The surface covered by this nanobody was mostly β-strand, with flanking loops, on a bacterial helix-turn-helix domain-containing protein. All structures and binding effects described here were computed, and none was measured.

Target sequence: MNMKISQDMKRKFALVNALSKTEKPSLQDLHKATNIPESTIKRQLAALRDEFGMNILFVRESTGERGATGYYMLTDWGILDRSSFLNRYGKL

Starting nanobody: QLQLVESGGGLVQAGGSMRLSCAASGSISNYIMGWHRQAPGKQRELVAAIHRDETSYDDSVKGRFTISRDNTKNTVYLQMNSLKVEDTAVYYCARQVNYDGDYDYWGQGTQVTVSS

Backbone model:
């Protein structure tokens, strides 16, 4: 683990790990994988989109109940290189 | 107002193949497009989704179904191979507003019936 990155960046990188390693992660799955509160996760995903140019989609699975039933897809790593990132931060 | 029209459904024997089409009256290029199905007595469920070149599939159809699109025709396709009786359903095309959005448009559906 690189101890020189901020706590905020550690949270962002933990989410990138979870998105890359979990098949069809729900919001709850991302919470379980990172221990980050769900509202913070949504804000951090928006920040990853805005600050790193990442394309993070939410695919809705159900039309029965209202709400955010579905999963996230990381489809473009933006300015980050996938293999370099996972080599350095893949254990966060 | 966008219209989505599915076509290509019908009766097919188990093991057979079928291709569904979803023609959109407007642009689909930056939207998540999806195929959903609703079997009798079941909830409507996502079958496959596509955004740009990225695809995602329900586990029950992975390896048998392929979603694709043609942006010049504003059309989404679902190629269904090795069909099973359990695939019998009404299939709906949908457009999802990007990034945590809801579906803003649905087609009226096309019936697929797989006979043994």
């Amino acid at each position: 683990m690189n101890m020189k990155i901020s706590q905020d960046m550690k949270r962002k990188f933990a989410l990138v790990n979870a998105l890359s390693k979990t098949e069809k992660p729900s919001l709850q799955d991302l919470h379980k994988a990172t221990n980050i509160p769900e509202s913070t996760i949504k804000r951090q995903l928006a920040a990853l989109r805005d600050e790193f140019g990442m394309n993070i989609l939410f695919v809705r699975e159900s039309t029965g109940e209202r709400g955010a039933t579905g999963y996230y897809m990381l489809t473009d790593w933006g300015i980050l290189d996938r293999s370099s990132f996972l080599n350095r931060y893949g254990k966060l | 107002q966008l219209q989505l029209v599915e076509s290509g459904g019908g009766l097919v024997q188990a093991g057979g193949s079928m291709r569904l089409s979803c023609a959109a009256s407007g642009s689909i290029s930056n939207y998540i497009m999806g195929w959903h199905r609703q079997a009798p007595g079941k909830q409507r469920e996502l079958v496959a989704a596509i955004h740009r070149d990225e695809t995602s599939y329900d586990d029950s159809v992975k390896g048998r179904f392929t979603i694709s699109r043609d942006n010049t025709k504003n059309t989404v396709y679902l190629q269904m191979n090795s069909l099973k009786v359990e695939d019998t359903a009404v299939y709906y095309c949908a457009r999802q507003v990007n990034y945590d959005g809801d579906y803003d448009y649905w087609g009226q559906g096309t019936q697929v019936t797989v006979s043994s």

Numbering runs sequentially along each chain, not by an antibody scheme, and residues are the binder's unless marked as the target's. At the start, CDR3 lay along target Leu57 to Arg60, CDR2 reached target Tyr71, Met73 and Thr75, and the framework met the loops. Each variant was compared with its parent, the best design up to that point.

The first variant combined Glu54Ala and Thr55Val in CDR2, where Glu54 rested on target Thr75 and Thr55 grazed target Met73. It was predicted to outperform the start and became the parent. Both contacts persisted, although Leu46 lost its backbone hydrogen bond to target Glu61. Less polar side chains may have suited this patch, but neither substitution was tested alone.

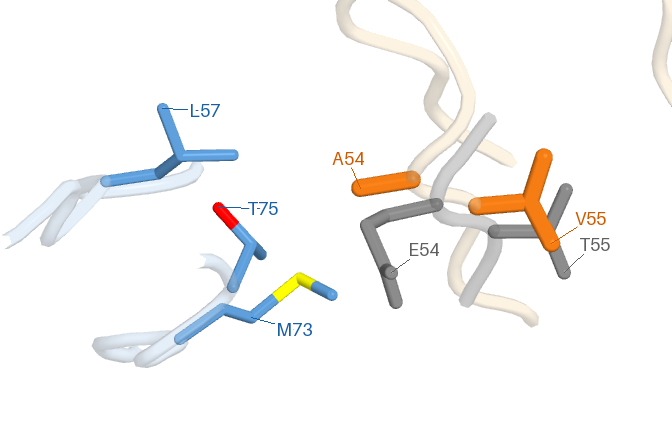
Glu54Ala and Thr55Val near target Leu57, Met73 and Thr75, with old side chains gray, new ones orange and target residues blue. In every panel, a dashed line is a polar contact in that particular model; the text counts only contacts that most of the models share.

Val97Gly removed a CDR3 side chain that had no lasting target contact. It was expected to raise affinity and was carried forward. Gly97 only brushed target Phe58, but neighboring Asn98 now made a backbone-to-backbone hydrogen bond with that residue and lay against target Leu57. The Leu46 bond returned, while Asp102 lost its salt bridge to target Arg60. Glycine's conformational freedom probably let the loop settle against the strand.

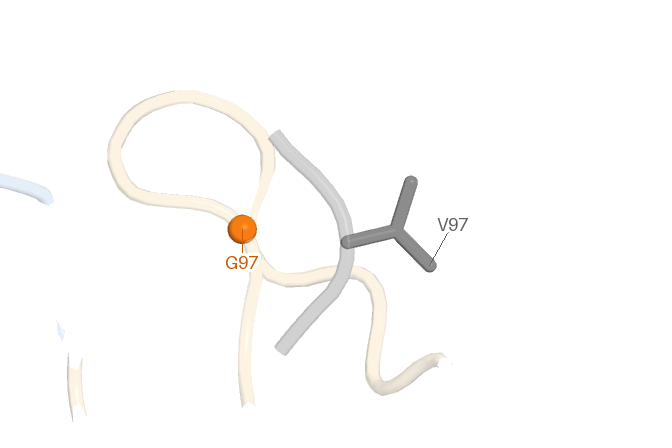
Val97Gly, with no target residue close enough to draw.

Gly101Gln added a side chain where CDR3 skimmed target Phe58 and Arg60. The predicted result was impaired binding. Gln101 kept only the glancing arginine contact, and despite packing gains elsewhere, Tyr99 left target Ile56 and Tyr103 left target Thr63. The larger residue may have altered the loop's path.

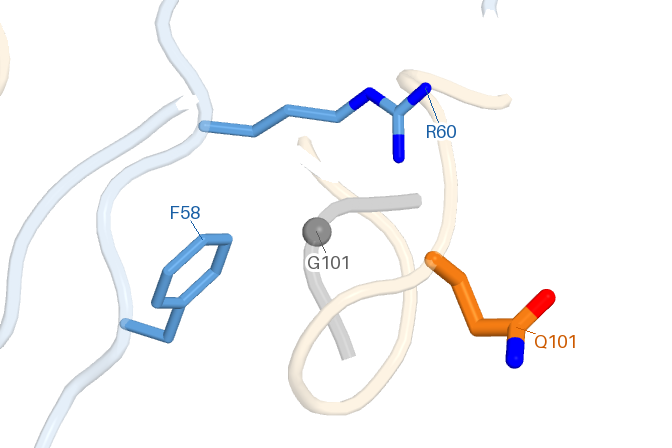
Gly101Gln beside target Phe58 and Arg60.

Asp58Tyr came with Tyr99Gln. Asp58 scarcely reached target Lys24, whereas Tyr99 lay across target Arg49, Ile56 and Leu57 and hydrogen-bonded to target Asn55. In the model, this variant performed worse than the parent. Gln99 merely grazed target Arg60, and residues 98 and 103 lost their hydrogen bonds to the strand. With the contact at 58 unchanged, the missing ring at 99 was the likelier cause, though it was not isolated.

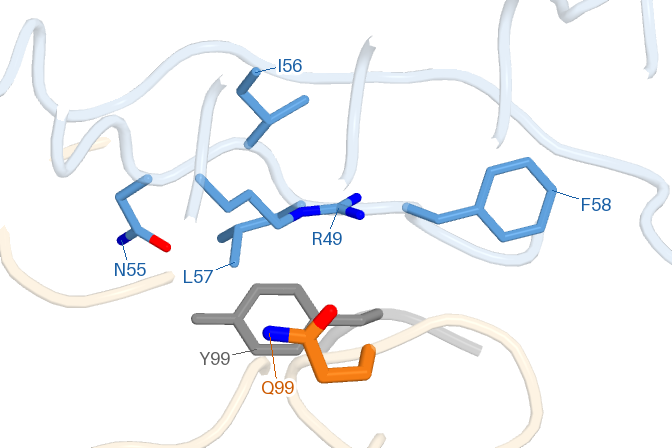
Tyr99Gln with target Arg49, Asn55, Ile56, Leu57 and Phe58.

Ala54His enlarged the residue resting on target Thr75 and was expected to lower affinity. Histidine kept that contact, but Ser56 came away from target Met73 and Tyr99 from target Ile56. Accommodating the ring may have nudged the binder's seating.

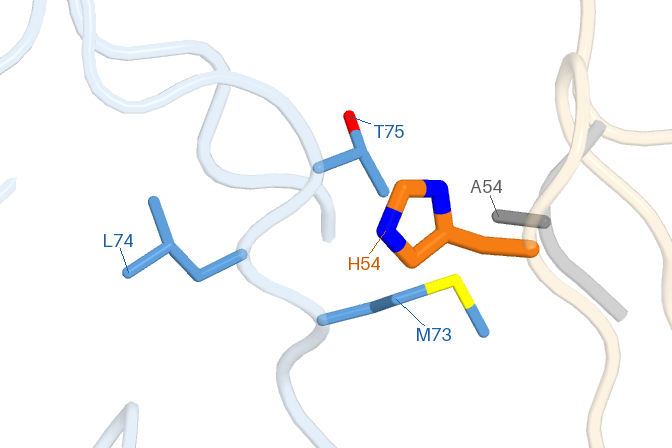
Ala54His near target Met73, Leu74 and Thr75.

His51Ile, Val55Leu and Tyr99Thr together replaced two rings lying on target Leu57 and a valine at the edge of target Met73. Modelled binding was severely impaired. No reliable pose emerged, so shrinking the aromatic cover of that leucine was only one possible explanation.

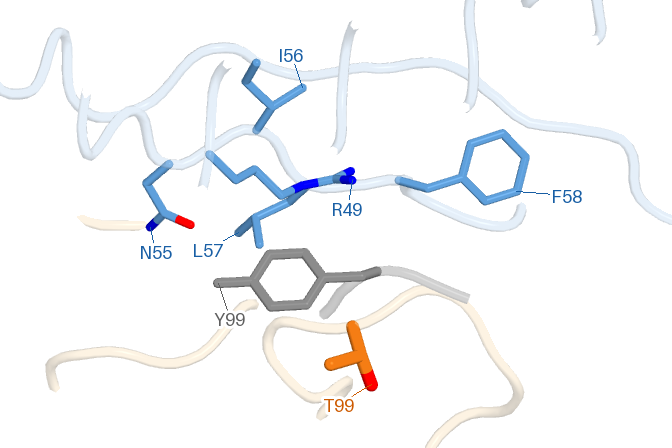
Tyr99Thr with target Arg49, Asn55, Ile56, Leu57 and Phe58.

Asp58Glu and Asn98Arg changed the light contact with target Lys24 and the residue bound along target Leu57 and Phe58. The variant was predicted to perform far worse than the parent. Glu58 behaved much like aspartate, but Arg98 found no stable partner, and Tyr103 lost its hydrogen bond. A long, charged side chain probably fitted poorly against the leucine, although both substitutions could have contributed.

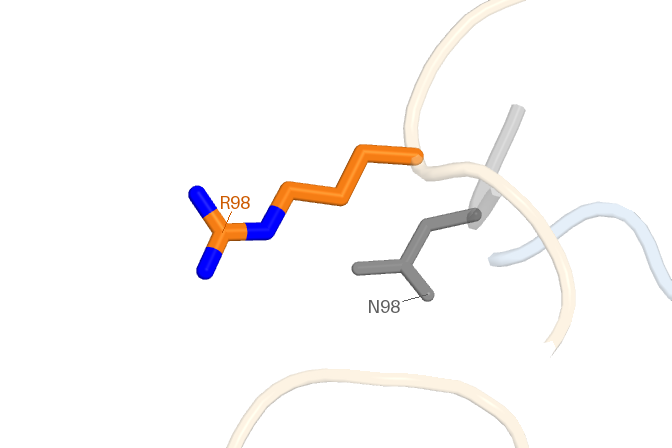
Asn98Arg, with the parent laid onto the new pose and no target residue near enough to draw.

Gln96Glu altered the CDR3 side chain that hydrogen-bonded to the backbone of target Phe58 and Arg60. It was expected to lower affinity sharply, and the binder could not be placed with confidence. Glutamate has nearly the same shape but is charged and cannot donate a hydrogen bond, which suggested that the amide itself mattered.

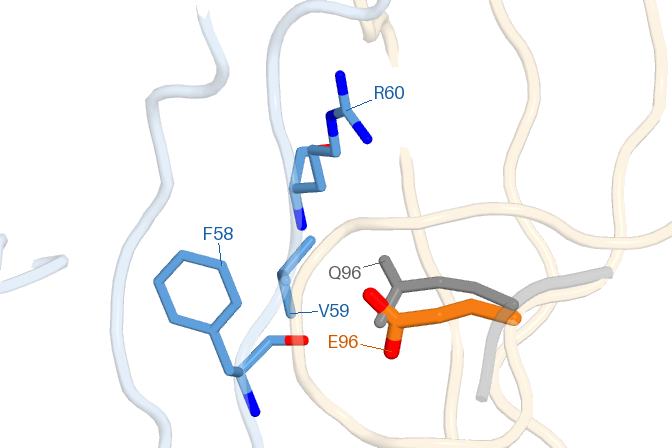
Gln96Glu laid onto the parent's pose, beside target Phe58, Val59 and Arg60.

Gln96Arg replaced the same amide, accompanied by Asp102Ala at a position that no longer held the target. Computed binding suffered heavily, leaving no dependable pose. Arginine can donate hydrogen bonds but may have been too long for the site; the alanine's share was unknown.

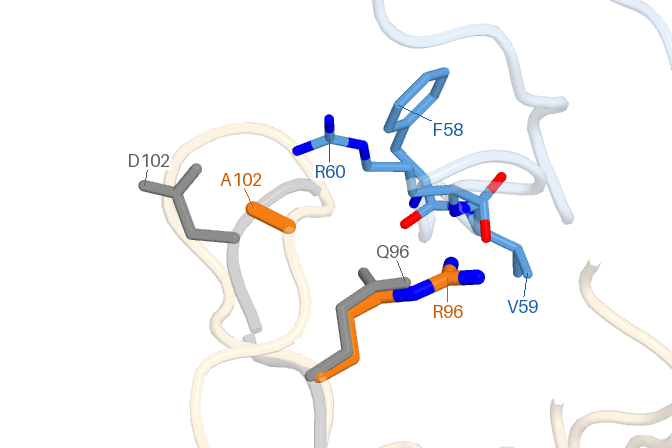
Gln96Arg and Asp102Ala laid onto the parent's pose, with target Phe58, Val59 and Arg60.

Gly97Asn put a side chain back where glycine brushed target Phe58. This variant fared far worse than the parent in the prediction. Asn97 made no lasting contact, and Asn98 lost both its packing and its backbone bond. New salt bridges to target Arg60 and Asp76 did not compensate. As with valine, a side chain here seemed to keep the neighboring residue off the strand.

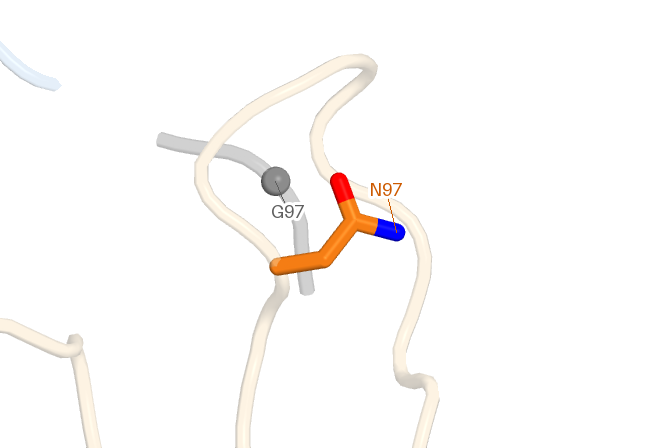
Gly97Asn, with no target residue within drawing distance.

Gln96Leu and Tyr103Gly replaced two residues hydrogen-bonded to the backbone of target Arg60; the tyrosine also leaned on that arginine and target Thr63. The pair was expected to cut affinity greatly. The model settled on no convincing arrangement, plausibly because neither replacement offered a side-chain hydrogen bond.

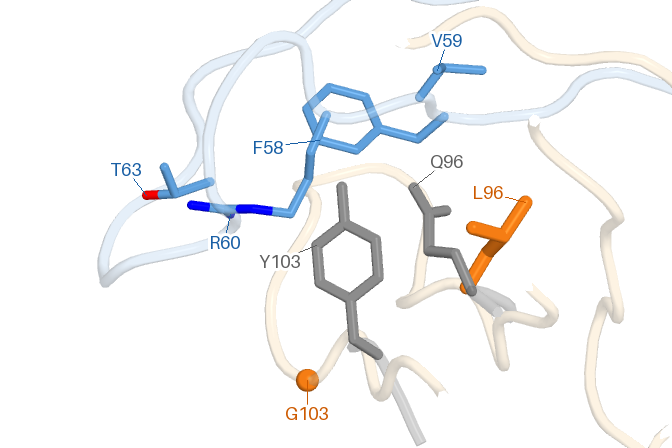
Gln96Leu and Tyr103Gly near target Phe58, Val59, Arg60 and Thr63.

His51Tyr exchanged the CDR2 ring on target Leu57 for a larger one. A large impairment of binding was predicted. Tyr51 still met the leucine, but the pose shifted, detaching Asn98 from the strand and Tyr99 from target Ile56. The extra bulk apparently came at the expense of CDR3's fit.

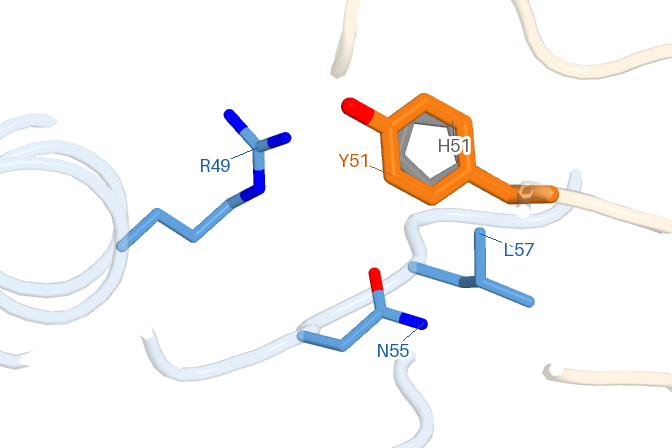
His51Tyr, with the parent laid onto the new pose, near target Arg49, Asn55 and Leu57.

Val55Trp, Ser56Gly and Gly101His came together. Ser56 hydrogen-bonded to target Tyr71 and nestled between it and target Met73, while the other two made only marginal contacts. Predicted performance fell far below the parent's, with no trustworthy pose. Losing the hydroxyl, adding bulk, or both could have been responsible.

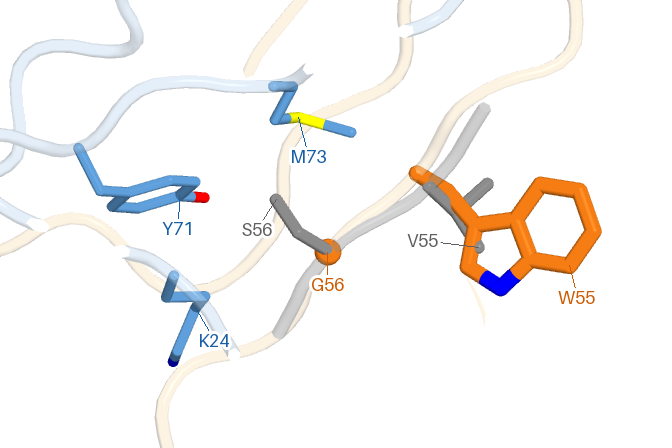
Ser56Gly and Val55Trp laid onto the parent's pose, with target Lys24, Tyr71 and Met73.

Tyr99Arg changed only the ring spanning target Arg49 and Asn55 to Leu57. It was expected to reduce affinity. Arg99 held nothing steadily, and Asn98 again left the strand. The patch seemed to prefer an aromatic face, and target Arg49 may also have repelled the new charge.

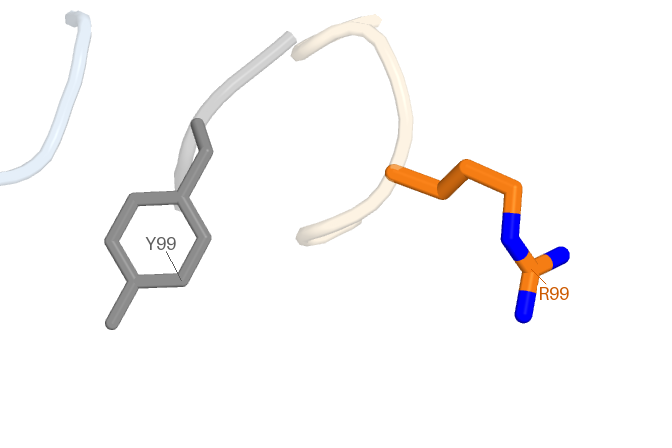
Tyr99Arg, with the parent laid onto the new pose and no target residue close enough to show.

Tyr103Lys replaced the tyrosine on target Arg60 and Thr63. Weaker binding followed in the model. Lys103 made no persistent contact, and Gln96 lost its bond to target Phe58. A flexible cation was probably a poor substitute for a ring lying against arginine.

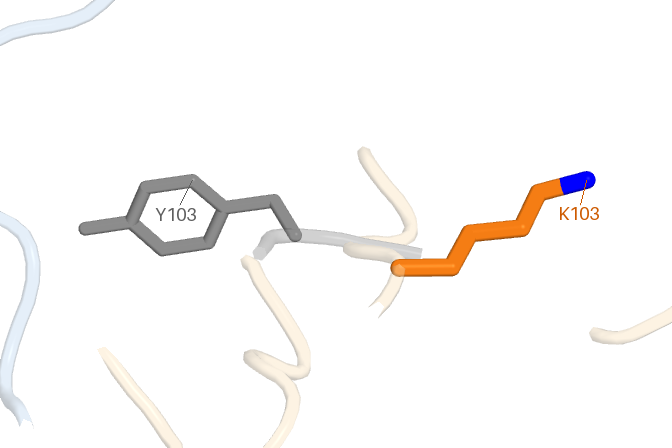
Tyr103Lys, with the parent laid onto the new pose and no target residue in drawing range.

Gln96Val put a short, branched side chain in place of the amide bonded to target Phe58 and Arg60. The variant was predicted to do far worse than the parent, and its placement was uncertain. Valine's side chain cannot make those bonds, which again pointed to a need for glutamine.

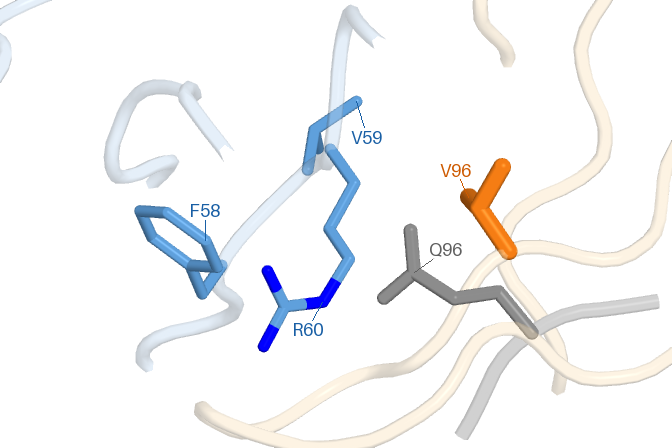
Gln96Val beside target Phe58, Val59 and Arg60.

Gln96Pro, Gly97Arg and Asn98Pro rewrote the stretch running along target Leu57 to Arg60. They were expected to lower affinity drastically, and no credible pose remained. The amide, the flexible glycine and the backbone NH at 98 all disappeared at once, so any of these losses could have mattered.

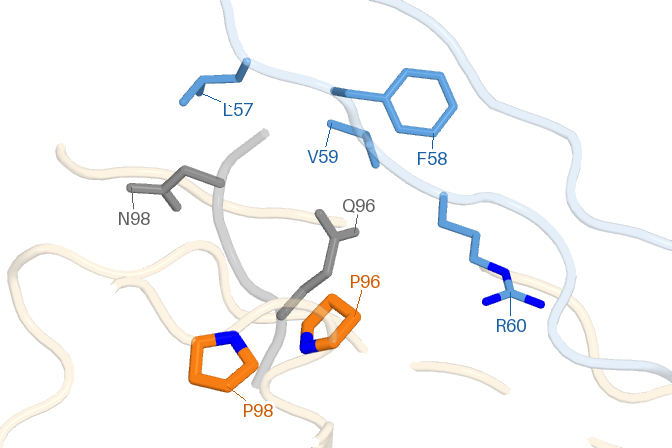
Gln96Pro and Asn98Pro laid onto the parent's pose, along target Leu57 to Arg60.

Ala49Val was combined with Asp58Glu and Asn98Thr. Ala49 in CDR2 only just reached target Val59 and Tyr71, Asp58 grazed target Lys24, and Asn98 held target Leu57 and Phe58. The predicted result was enhanced binding, and all three were kept. Val49 now packed against target Val59, Glu58 stayed peripheral, and Thr98 preserved both of asparagine's contacts, though Leu46 lost its backbone bond. Fuller hydrophobic packing and threonine's preference for extended backbone may both have helped, but their effects could not be separated.

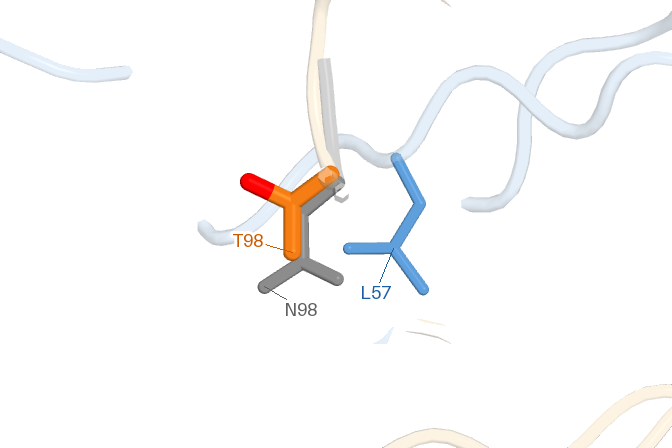
Asn98Thr against target Leu57.

That variant was the best overall, carrying Ala49Val, Glu54Ala, Thr55Val, Asp58Glu, Val97Gly and Asn98Thr. It was predicted to bind far better than the start, with moderate confidence in the modelled interface.

Final nanobody: QLQLVESGGGLVQAGGSMRLSCAASGSISNYIMGWHRQAPGKQRELVAVIHRDAVSYEDSVKGRFTISRDNTKNTVYLQMNSLKVEDTAVYYCARQGTYDGDYDYWGQGTQVTVSS

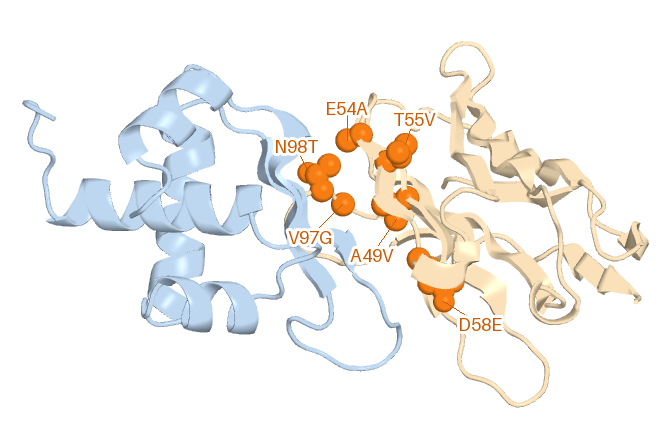
The final complex, with the target pale blue, the binder pale orange and side chains that differ from the start as orange spheres.

Above all, the predictions favored a CDR3 fitted closely to the target strand from Leu57 to Arg60. That meant glutamine at 96 to bond with the target backbone, glycine at 97, a compact asparagine or threonine at 98 for backbone pairing, and tyrosines at 99 and 103. In CDR2 they favored histidine over tyrosine at 51 and alanine over histidine at 54. Valine at 49 and serine at 56 also belonged to the preferred interface, though their support came only from combined substitutions.

The predictions disfavored every replacement tried for Gln96, side chains at 97 or 101, and positive charge at 98, 99 or 103. Extra salt bridges never made up for a loop that had lost its hydrogen bonds to the target strand.